Designing a minibinder for a Nitrospirota cyclic nucleotide-binding domain-containing protein

The target, a cyclic nucleotide-binding domain-containing protein from Nitrospirota, possibly one domain of it: MPDLATEIKTQSLLRGLEHAEVVKIASLLETARFAKDEYVFKESTPCRGVYMIRSGRIEISKTTADGWRQPLVLLARDHFLGEIALLERSNHATDARAIDPAELYVLADTAFEELERTDPVLMLKIIKNIAIIGGLNVRRMNEKFLKALVNY

The starting minibinder: MSEDEEEEEDFEDFFREQFELAKRYSVLVEVAMEYIEKGKDLEDVIEEVEEEEDVDQSFLRILKIMARAQESNDPEAKEILEEIFEELAELL

Predicted complex (target, then binder):
Amino acid sequence: MPDLATEIKTQSLLRGLEHAEVVKIASLLETARFAKDEYVFKESTPCRGVYMIRSGRIEISKTTADGWRQPLVLLARDHFLGEIALLERSNHATDARAIDPAELYVLADTAFEELERTDPVLMLKIIKNIAIIGGLNVRRMNEKFLKALVNY
Amino acid sequence: MSEDEEEEEDFEDFFREQFELAKRYSVLVEVAMEYIEKGKDLEDVIEEVEEEEDVDQSFLRILKIMARAQESNDPEAKEILEEIFEELAELL
């Protein structure tokens, strides 16, 4: 059976990592499973870490002042989420809900902070992937703002 | 106001906030690239950004991680820093 390092090397958060670095990350990961309609995290709750999607689909949404839920983006295998709250050391600004059964890997906030201290080159590679994906998401949102909404 | 109009305003406010964030990144990418090309420490950029009241905390955290990697004097770190700024400049 393939080991965890082999399974996660396709994850976008880990793009460009050397094999030994992927093995190191694999040793730090937790696995979390969510049933359909179960929340991975909710707006205004504490950050657990950054999540990577192994399977299933996660809808990111925000609740308006009058209680209406606005879907923002649909994430699937190899996407990551929760990184903003992790970077800001803040509560989540959005809801994340499994719209079908999902399995996620979690890099806990404490593991992220330890890597930041002990392995700055590895952390820099992870930050590169976060920054690039963040820029693409903003560009897509600008296009949706000016035109009809279309999700990946 | 109708519910559809309120919904659209909330949606537009969220996207406007994301757009302003991208503009900040674009300016700071140009400044950070100049620092790296001139061999200056990113710590000076961080000190300036920390003094701003409306500083984006995720961006500040990213800058601090980059600065720590720069301080390691690892040649791979320098190469990755250049790649990050080049790719961000093309995206933003």

All structures and effects on binding described here come from computation, not experiment.

Trial 1. What does Phe14→Met/Ile65→Lys/Arg68→Lys/Leu88→Ile do to the starting binder? Phe14, in helix 1, touches target Leu72 and Met141. In helix 3, Ile65 lies against target Phe112, Glu116, Met123 and Ile127, and Arg68 pairs with target Glu116. Leu88, in helix 4, meets target Ala131. Result: by the model, the variant is far less likely to bind, and it has no reliable placement. One plausible cause is the charge that Lys65 brings to a largely nonpolar patch.

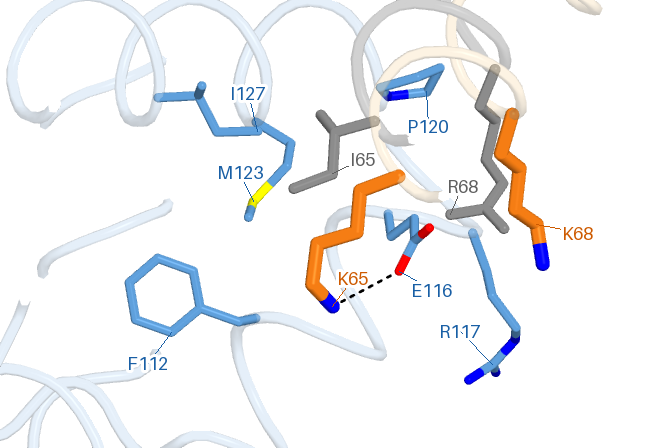
Ile65→Lys and Arg68→Lys near target Phe112, Glu116, Met123 and Ile127, with old side chains gray, new ones orange and target residues blue. The close-ups each come from a single predicted structure, whose polar contacts are dashed; the text counts only contacts that most of the models share.

Trial 2. How does Gln18→Phe/Phe19→Leu/Ser58→His/Leu91→Glu fare? Gln18 touches target Met141, Phe19 target Asn142, Ser58 target Leu87 and Glu88, and Leu91 target Leu136. Result: predicted binding becomes less likely. Phe18 adds target Asn142, His58 adds target Ile84, and Glu91 forms a salt bridge with target Arg139, while Leu19 loses contact. The lost nonpolar packing at 19 and 91 may outweigh these additions.

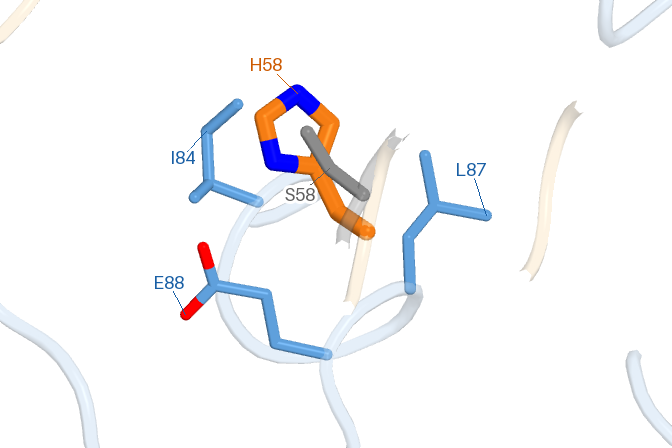
Ser58→His beside target Ile84, Leu87 and Glu88.

Trial 3. What follows from Phe11→Val/Glu12→Asp in helix 1? Phe11 rests on target Gln70 and Leu149, and Glu12 has no lasting partner. Result: the model finds binding about as likely as before. Val11 only grazes target Gln70 and Asp12 makes no contact, so the ring at 11 seems to contribute little here.

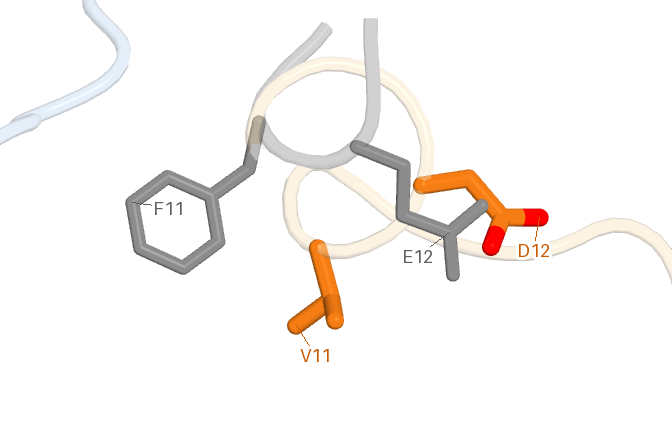
Phe11→Val and Glu12→Asp, with the old binder overlaid on the new pose and no target residue near enough to draw.

Trial 4. What is the effect of Phe14→Val/Gln18→Asn/Ser58→Ala/Arg68→Lys? Phe14 and Gln18 both touch target Met141, Ser58 meets target Leu87 and Glu88, and Arg68 contacts target Glu116 and Pro120. Result: this design is more likely to bind, by the model, and becomes the running best. Val14 and Asn18 lose their contacts, Ala58 keeps target Leu87, and Lys68 gives up the salt bridge to lie against target Arg117. A small nonpolar alanine may suit the neighboring leucine, but the contacts do not clearly explain the gain.

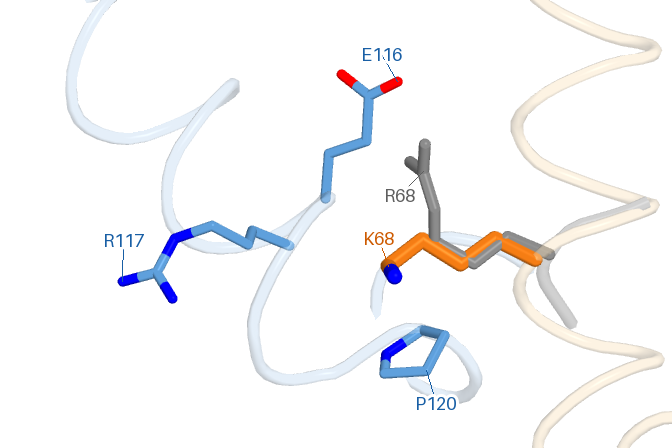
Arg68→Lys among target Glu116, Arg117 and Pro120.

Trial 5. How does the running best respond to Leu21→Phe/Ala58→Gly/Ala69→Leu/Leu91→Ile? Leu21 has no regular partner, Ala58 touches target Leu87, and Ala69 sits against target Pro120 and Leu124. Leu91 meets target Ile132 and has a backbone hydrogen bond with target Arg139. Result: binding is far less likely in the model, which settles on no dependable arrangement. Leucine may crowd the space at 69, and glycine may loosen helix 3.

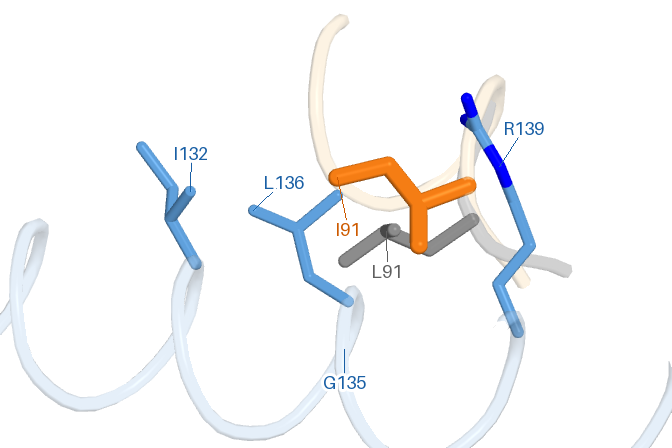
Leu91→Ile near target Ile132, Gly135, Leu136 and Arg139.

Trial 6. What happens with Asp56→Val/Leu88→Lys? Asp56, in the loop before helix 3, sits near the like charge of target Glu88. Binder Leu88 packs against target Ala131 and Ile132. Result: the predicted chance of binding drops sharply. The binder shifts, Val56 scarcely reaches target Glu88, and Lys88 only brushes target Ala131 and Gly135. Replacing nonpolar packing with a charge probably costs more than any relief from repulsion at 56.

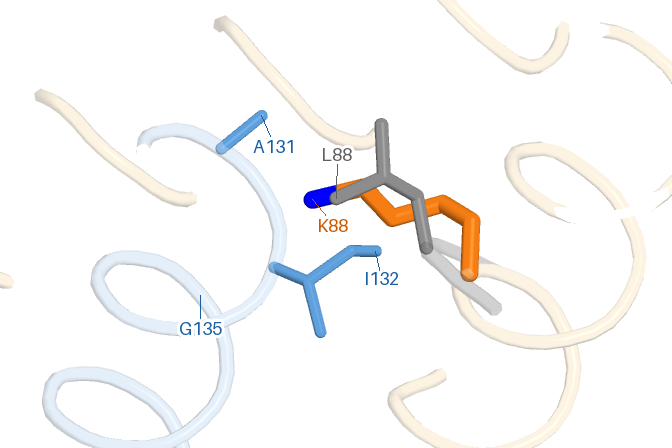
Leu88→Lys beside target Ala131, Ile132 and Gly135.

Trial 7. Where does Asp10→Glu/Arg24→Lys/Tyr25→Arg/Arg61→His lead? Asp10 and Arg24 have no persistent contacts, and Tyr25 grazes target Gly134 and Val138. Arg61 hydrogen-bonds to the backbone of target Leu86 and Leu87 and pairs with target Glu116, close to the like charge of target Arg89. Result: by the model, the likelihood of binding hardly changes. In a shifted pose, Glu10 hydrogen-bonds to target Thr64, and His61 to target Arg89, Glu116 and the Leu87 backbone. Histidine seems able to cover much of arginine's polar role.

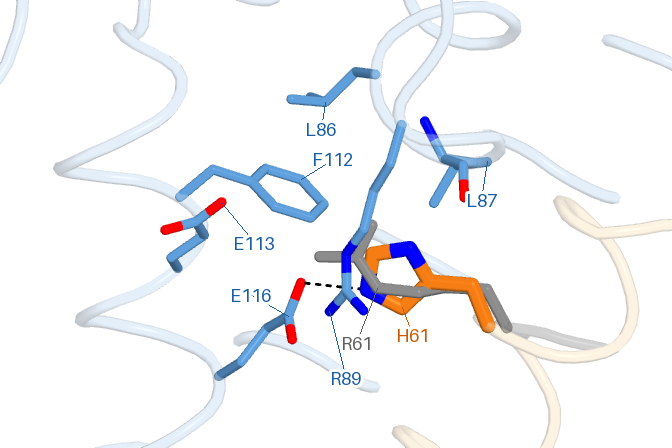
Arg61→His among target Leu86, Leu87, Arg89 and Glu116.

Trial 8. What does Tyr25→Trp/Ala58→Ile/Glu76→Phe/Leu88→Pro bring? Tyr25 lightly touches target Gly134 and Val138, Ala58 meets target Leu87, Glu76 pairs with target Lys125, and Leu88 rests on target Ala131 and Ile132. Result: the model rates the variant far less likely to bind and cannot place it with confidence. Proline lacks a backbone NH and could break helix 4, though added bulk at 58 or the removed charge at 76 could also matter.

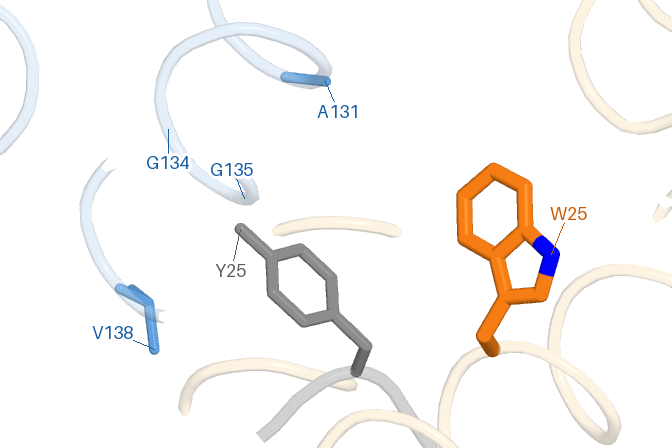
Tyr25→Trp near target Ala131, Gly134, Gly135 and Val138, with the variant overlaid on the earlier design's pose.

Trial 9. What comes of Asp13→Gln/Glu17→Ala/Leu21→Ile/Leu92→Ala? None of these residues, three in helix 1 and one at the C-terminus, holds a steady contact. Result: the variant is about as likely to bind as the running best, by the model. Ala17 now meets target Leu72, Gln13 and Ile21 make glancing contacts, and Ala92 makes none. These positions appear peripheral in this pose.

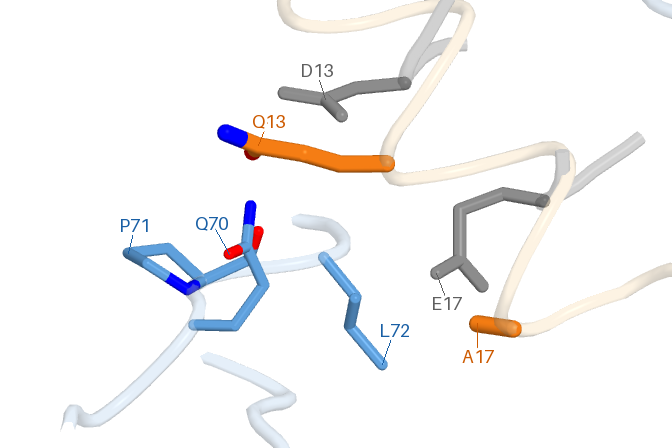
Asp13→Gln and Glu17→Ala beside target Gln70, Pro71 and Leu72, with the old binder overlaid on the new pose.

Trial 10. How does Leu21→Phe/Ile62→Phe/Glu76→Tyr/Glu83→Leu compare? Leu21 lacks a partner, and Ile62 sits against target Leu87 and Ile127. In helix 4, Glu76 and Glu83 form salt bridges with target Lys125 and Lys128, respectively. Result: binding becomes much less likely by the model, and no trustworthy complex emerges. A ring may not fit at 62, and both glutamates that paired with these lysines are gone. Either could contribute.

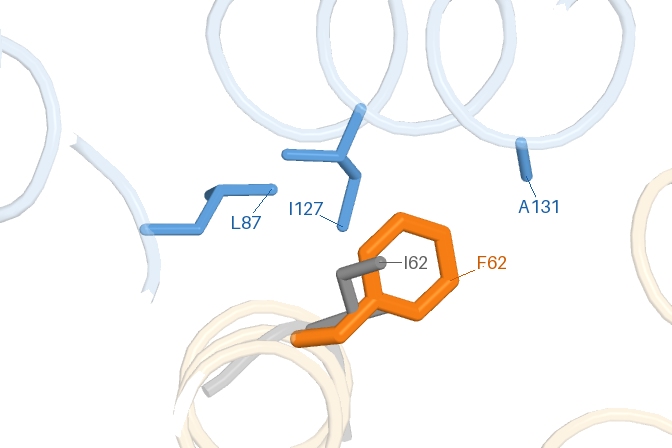
Ile62→Phe near target Leu87, Ile127 and Ala131.

Trial 11. What does Asp10→Glu/Ala69→Ile change? Asp10 makes no lasting contact, while Ala69 lies against target Pro120 and Leu124. Result: the model makes this design far less likely to bind. Ile69 keeps the same neighbors, but binder Ile65 loses target Met123 and binder Asp74 loses target Val121. Glu10 touches nothing and was tolerated in trial 7, so the likelier cause is isoleucine wedging the surfaces apart, consistent with Leu69 in trial 5.

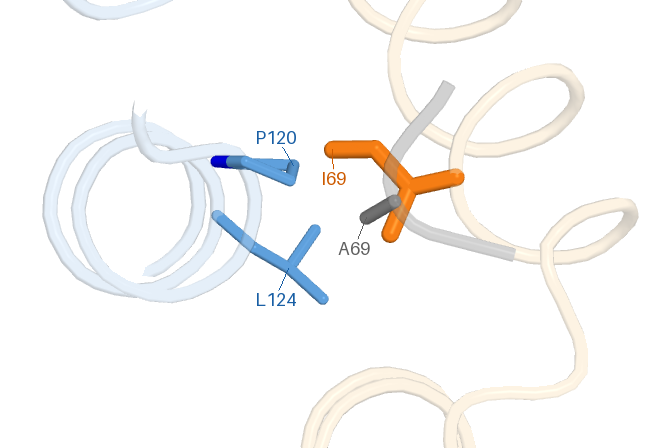
Ala69→Ile against target Pro120 and Leu124.

Trial 12. What is the outcome of Tyr25→Phe/Arg61→Gln/Lys68→Arg/Glu87→Asp? Tyr25 skims target Gly134 and Val138, and Arg61 bonds to target Glu116 and the backbone of target Leu86 and Leu87. Lys68 touches target Arg117, and Glu87 contacts target Lys128 and Ile132. Result: the variant is less likely to bind, by the model. Phe25 packs more closely and Arg68 regains target Glu116, but Asp87 drops the salt bridge to target Lys128. Gln61 hydrogen-bonds to target Glu116 yet makes no bond to the backbone. Histidine kept such a bond, so its absence may matter.

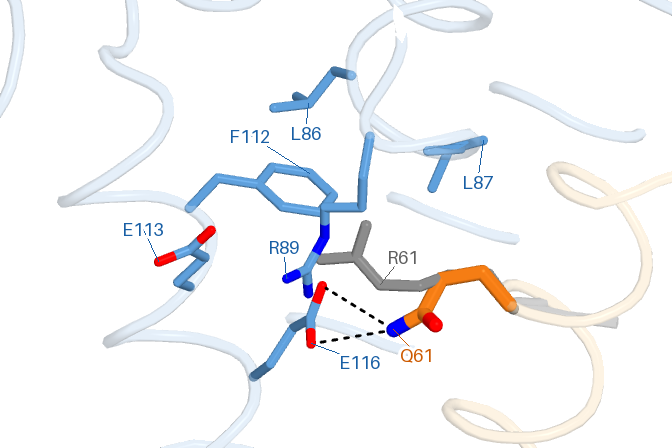
Arg61→Gln among target Leu86, Leu87, Arg89 and Glu116.

Trial 13. What happens with Val14→Trp/Ala58→Ile/Ile80→Trp/Leu91→Tyr? Val14 has no stable contact, Ala58 touches target Leu87, Ile80 lies on target Leu124 and Lys125, and Leu91 meets target Ile132 and Arg139. Result: the computed likelihood of binding falls steeply, and the binder's position is uncertain. Every mutation adds bulk, three at existing contacts, so crowding is a reasonable guess.

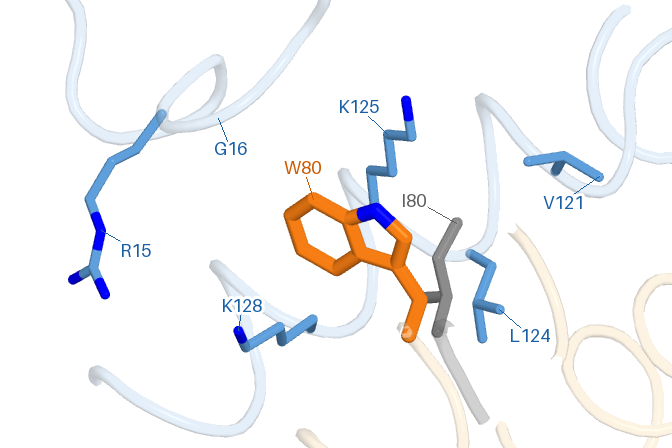
Ile80→Trp near target Val121, Leu124, Lys125 and Lys128.

Trial 14. How does Asp10→Gly/Ser72→Thr/Glu87→Arg/Leu91→Ile fare? Asp10 and Ser72, the latter in helix 3, have no regular partners. Glu87 pairs with target Lys128 and touches target Ile132, while Leu91 contacts target Ile132 and Arg139. Result: by the model, binding is more likely, and this is the new running best. The pose shifts, Thr72 reaches target Pro120, Arg87 keeps target Ile132, and Ile91 settles against target Gly135, Leu136 and Arg139. Broader nonpolar packing may outweigh the lost salt bridge. Ile91 also appeared in trial 5, so it alone probably does not explain that loss.

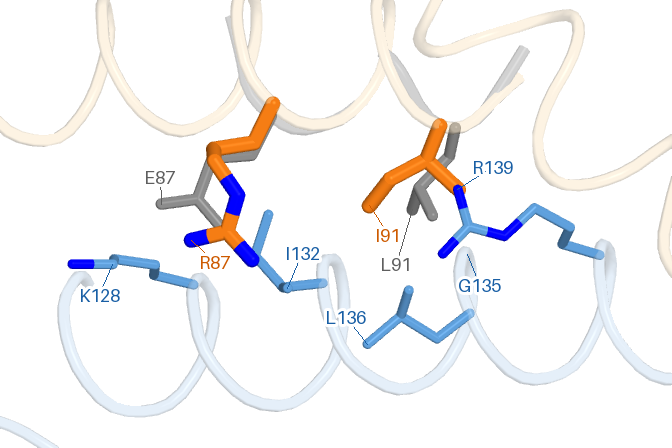
Leu91→Ile and Glu87→Arg beside target Lys128, Ile132, Gly135, Leu136 and Arg139.

Trial 15. What does Leu81→Arg/Ile91→Val do in helix 4? Leu81 touches target Leu124, and Ile91 rests on target Gly135, Leu136 and Arg139. Result: the model judges binding far less likely. Arg81 makes no contact, Val91 moves to target Gly135 and Val138, and the displaced binder loses Arg61's bond to the target Leu87 backbone. A charge at 81 probably disrupts nonpolar packing, though the shorter valine may share the blame.

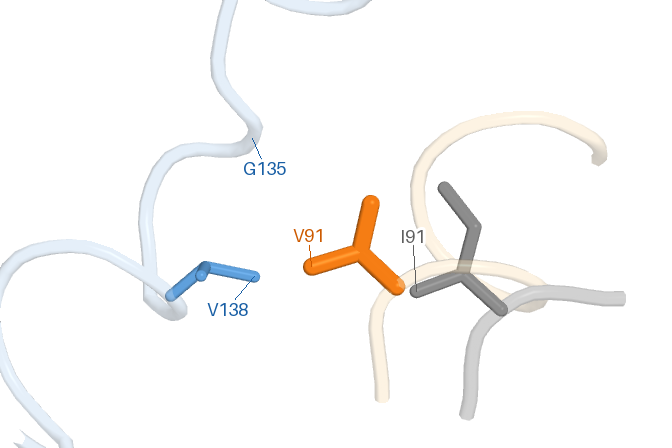
Ile91→Val near target Gly135 and Val138, with the old binder overlaid on the new pose.

Trial 16. What follows from Phe15→Asn/Asn18→Asp/Glu83→Tyr/Ile84→Met? Phe15 touches target Phe145, and Asn18 now hydrogen-bonds to target Asn142. Glu83 pairs with target Lys128, and binder Ile84 meets target Leu124 and Lys128. Result: the predicted chance of binding stays much the same. Asn15 loses contact, Asp18 touches target Met141, Met84 keeps target Lys128, and Tyr83 lies across target Lys128 and Ile132. Either the lost interactions are minor or tyrosine's packing offsets them.

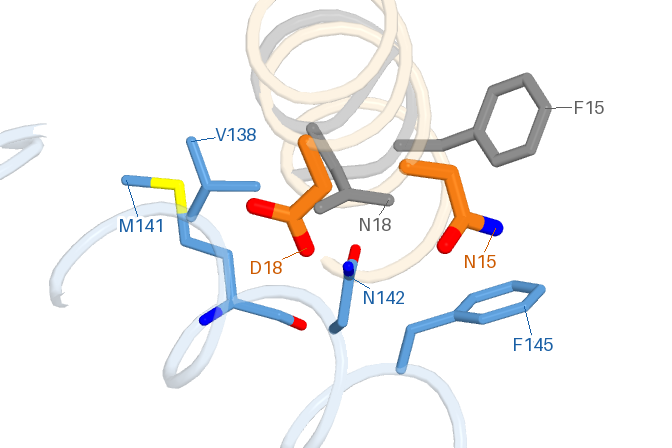
Asn18→Asp and Phe15→Asn near target Val138, Met141, Asn142 and Phe145.

Trial 17. What is the effect of Glu3→Leu/Leu92→Phe, at opposite ends of the binder? Glu3 has no partner, and Leu92 now touches target Val138. Result: the design is more likely to bind, by the model, and takes over as the running best. Leu3 stays out of contact, Phe92 covers target Gly135 and Val138, and binder Glu17 gains target Leu72. Glycine leaves room for a ring to approach the target helix, which may explain the gain, although neither mutation is tried alone.

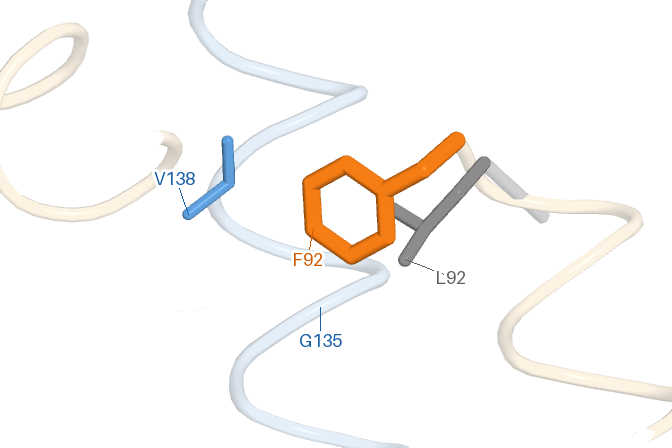
Leu92→Phe against target Gly135 and Val138.

Trial 18. How does the running best respond to Phe11→Leu/Leu88→Glu? Phe11 rests on target Phe145, and Leu88 on target Ile132. Result: binding is much less likely according to the model. Both new residues lose contact, the pose moves, and binder Asn18 gives up its hydrogen bond to target Asn142. Since valine was tolerated at 11 earlier, and every replacement of Leu88 accompanies a large loss, Glu88 in the binder is the stronger suspect.

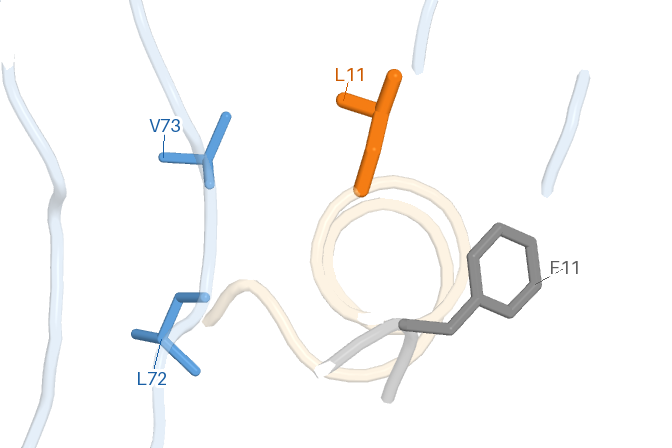
Phe11→Leu near target Leu72 and Val73, with the old binder overlaid on the new pose.

The overall best carries the mutations of trials 4, 14 and 17. By the model, it is far more likely to bind than the starting design, and its interface is confidently predicted.

Its sequence is: MSLDEEEEEGFEDVFRENFELAKRYSVLVEVAMEYIEKGKDLEDVIEEVEEEEDVDQAFLRILKIMAKAQETNDPEAKEILEEIFERLAEIF

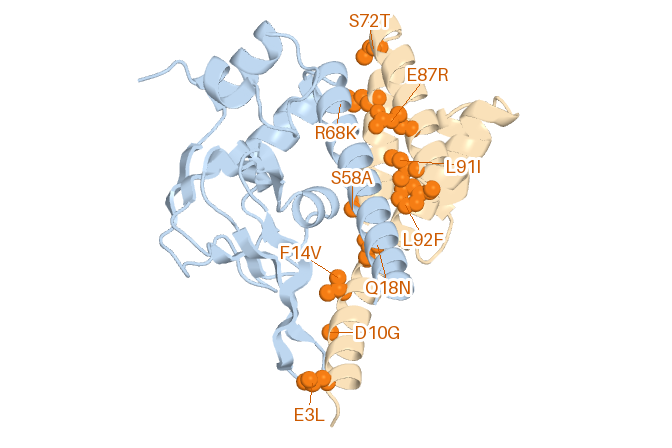
The final complex, with the target pale blue, the binder pale orange and side chains that differ from the start as orange spheres.

The predictions favor a close nonpolar fit from binder helices 3 and 4, though the grouped mutations make single-position preferences tentative. Binder Ile62, Ile65, Met66, Ile80 and Leu81 cover target Leu87, Met123, Leu124 and Ile127. Small residues seem best at binder positions 58 and 69, where alanines face target Leu87 and Pro120. Farther along, binder Leu88 meets target Ile132, while Ile91 and Phe92 cover the surface around target Gly135, Leu136 and Val138.

Around this core, the model favors a side chain at binder position 61 that can hydrogen-bond to the target Leu87 backbone and reach target Glu116, as arginine and histidine do. Binder Glu76 pairs with target Lys125 and seems worth keeping, whereas the salt bridges from 68, 83 and 87 appear dispensable. Much of helix 1 tolerates change. The predictions weigh against charges at binder positions 65, 81 and 88, extra bulk at 58, 62, 69 and 80, and glycine at 58 or proline at 88 within the contacting helices.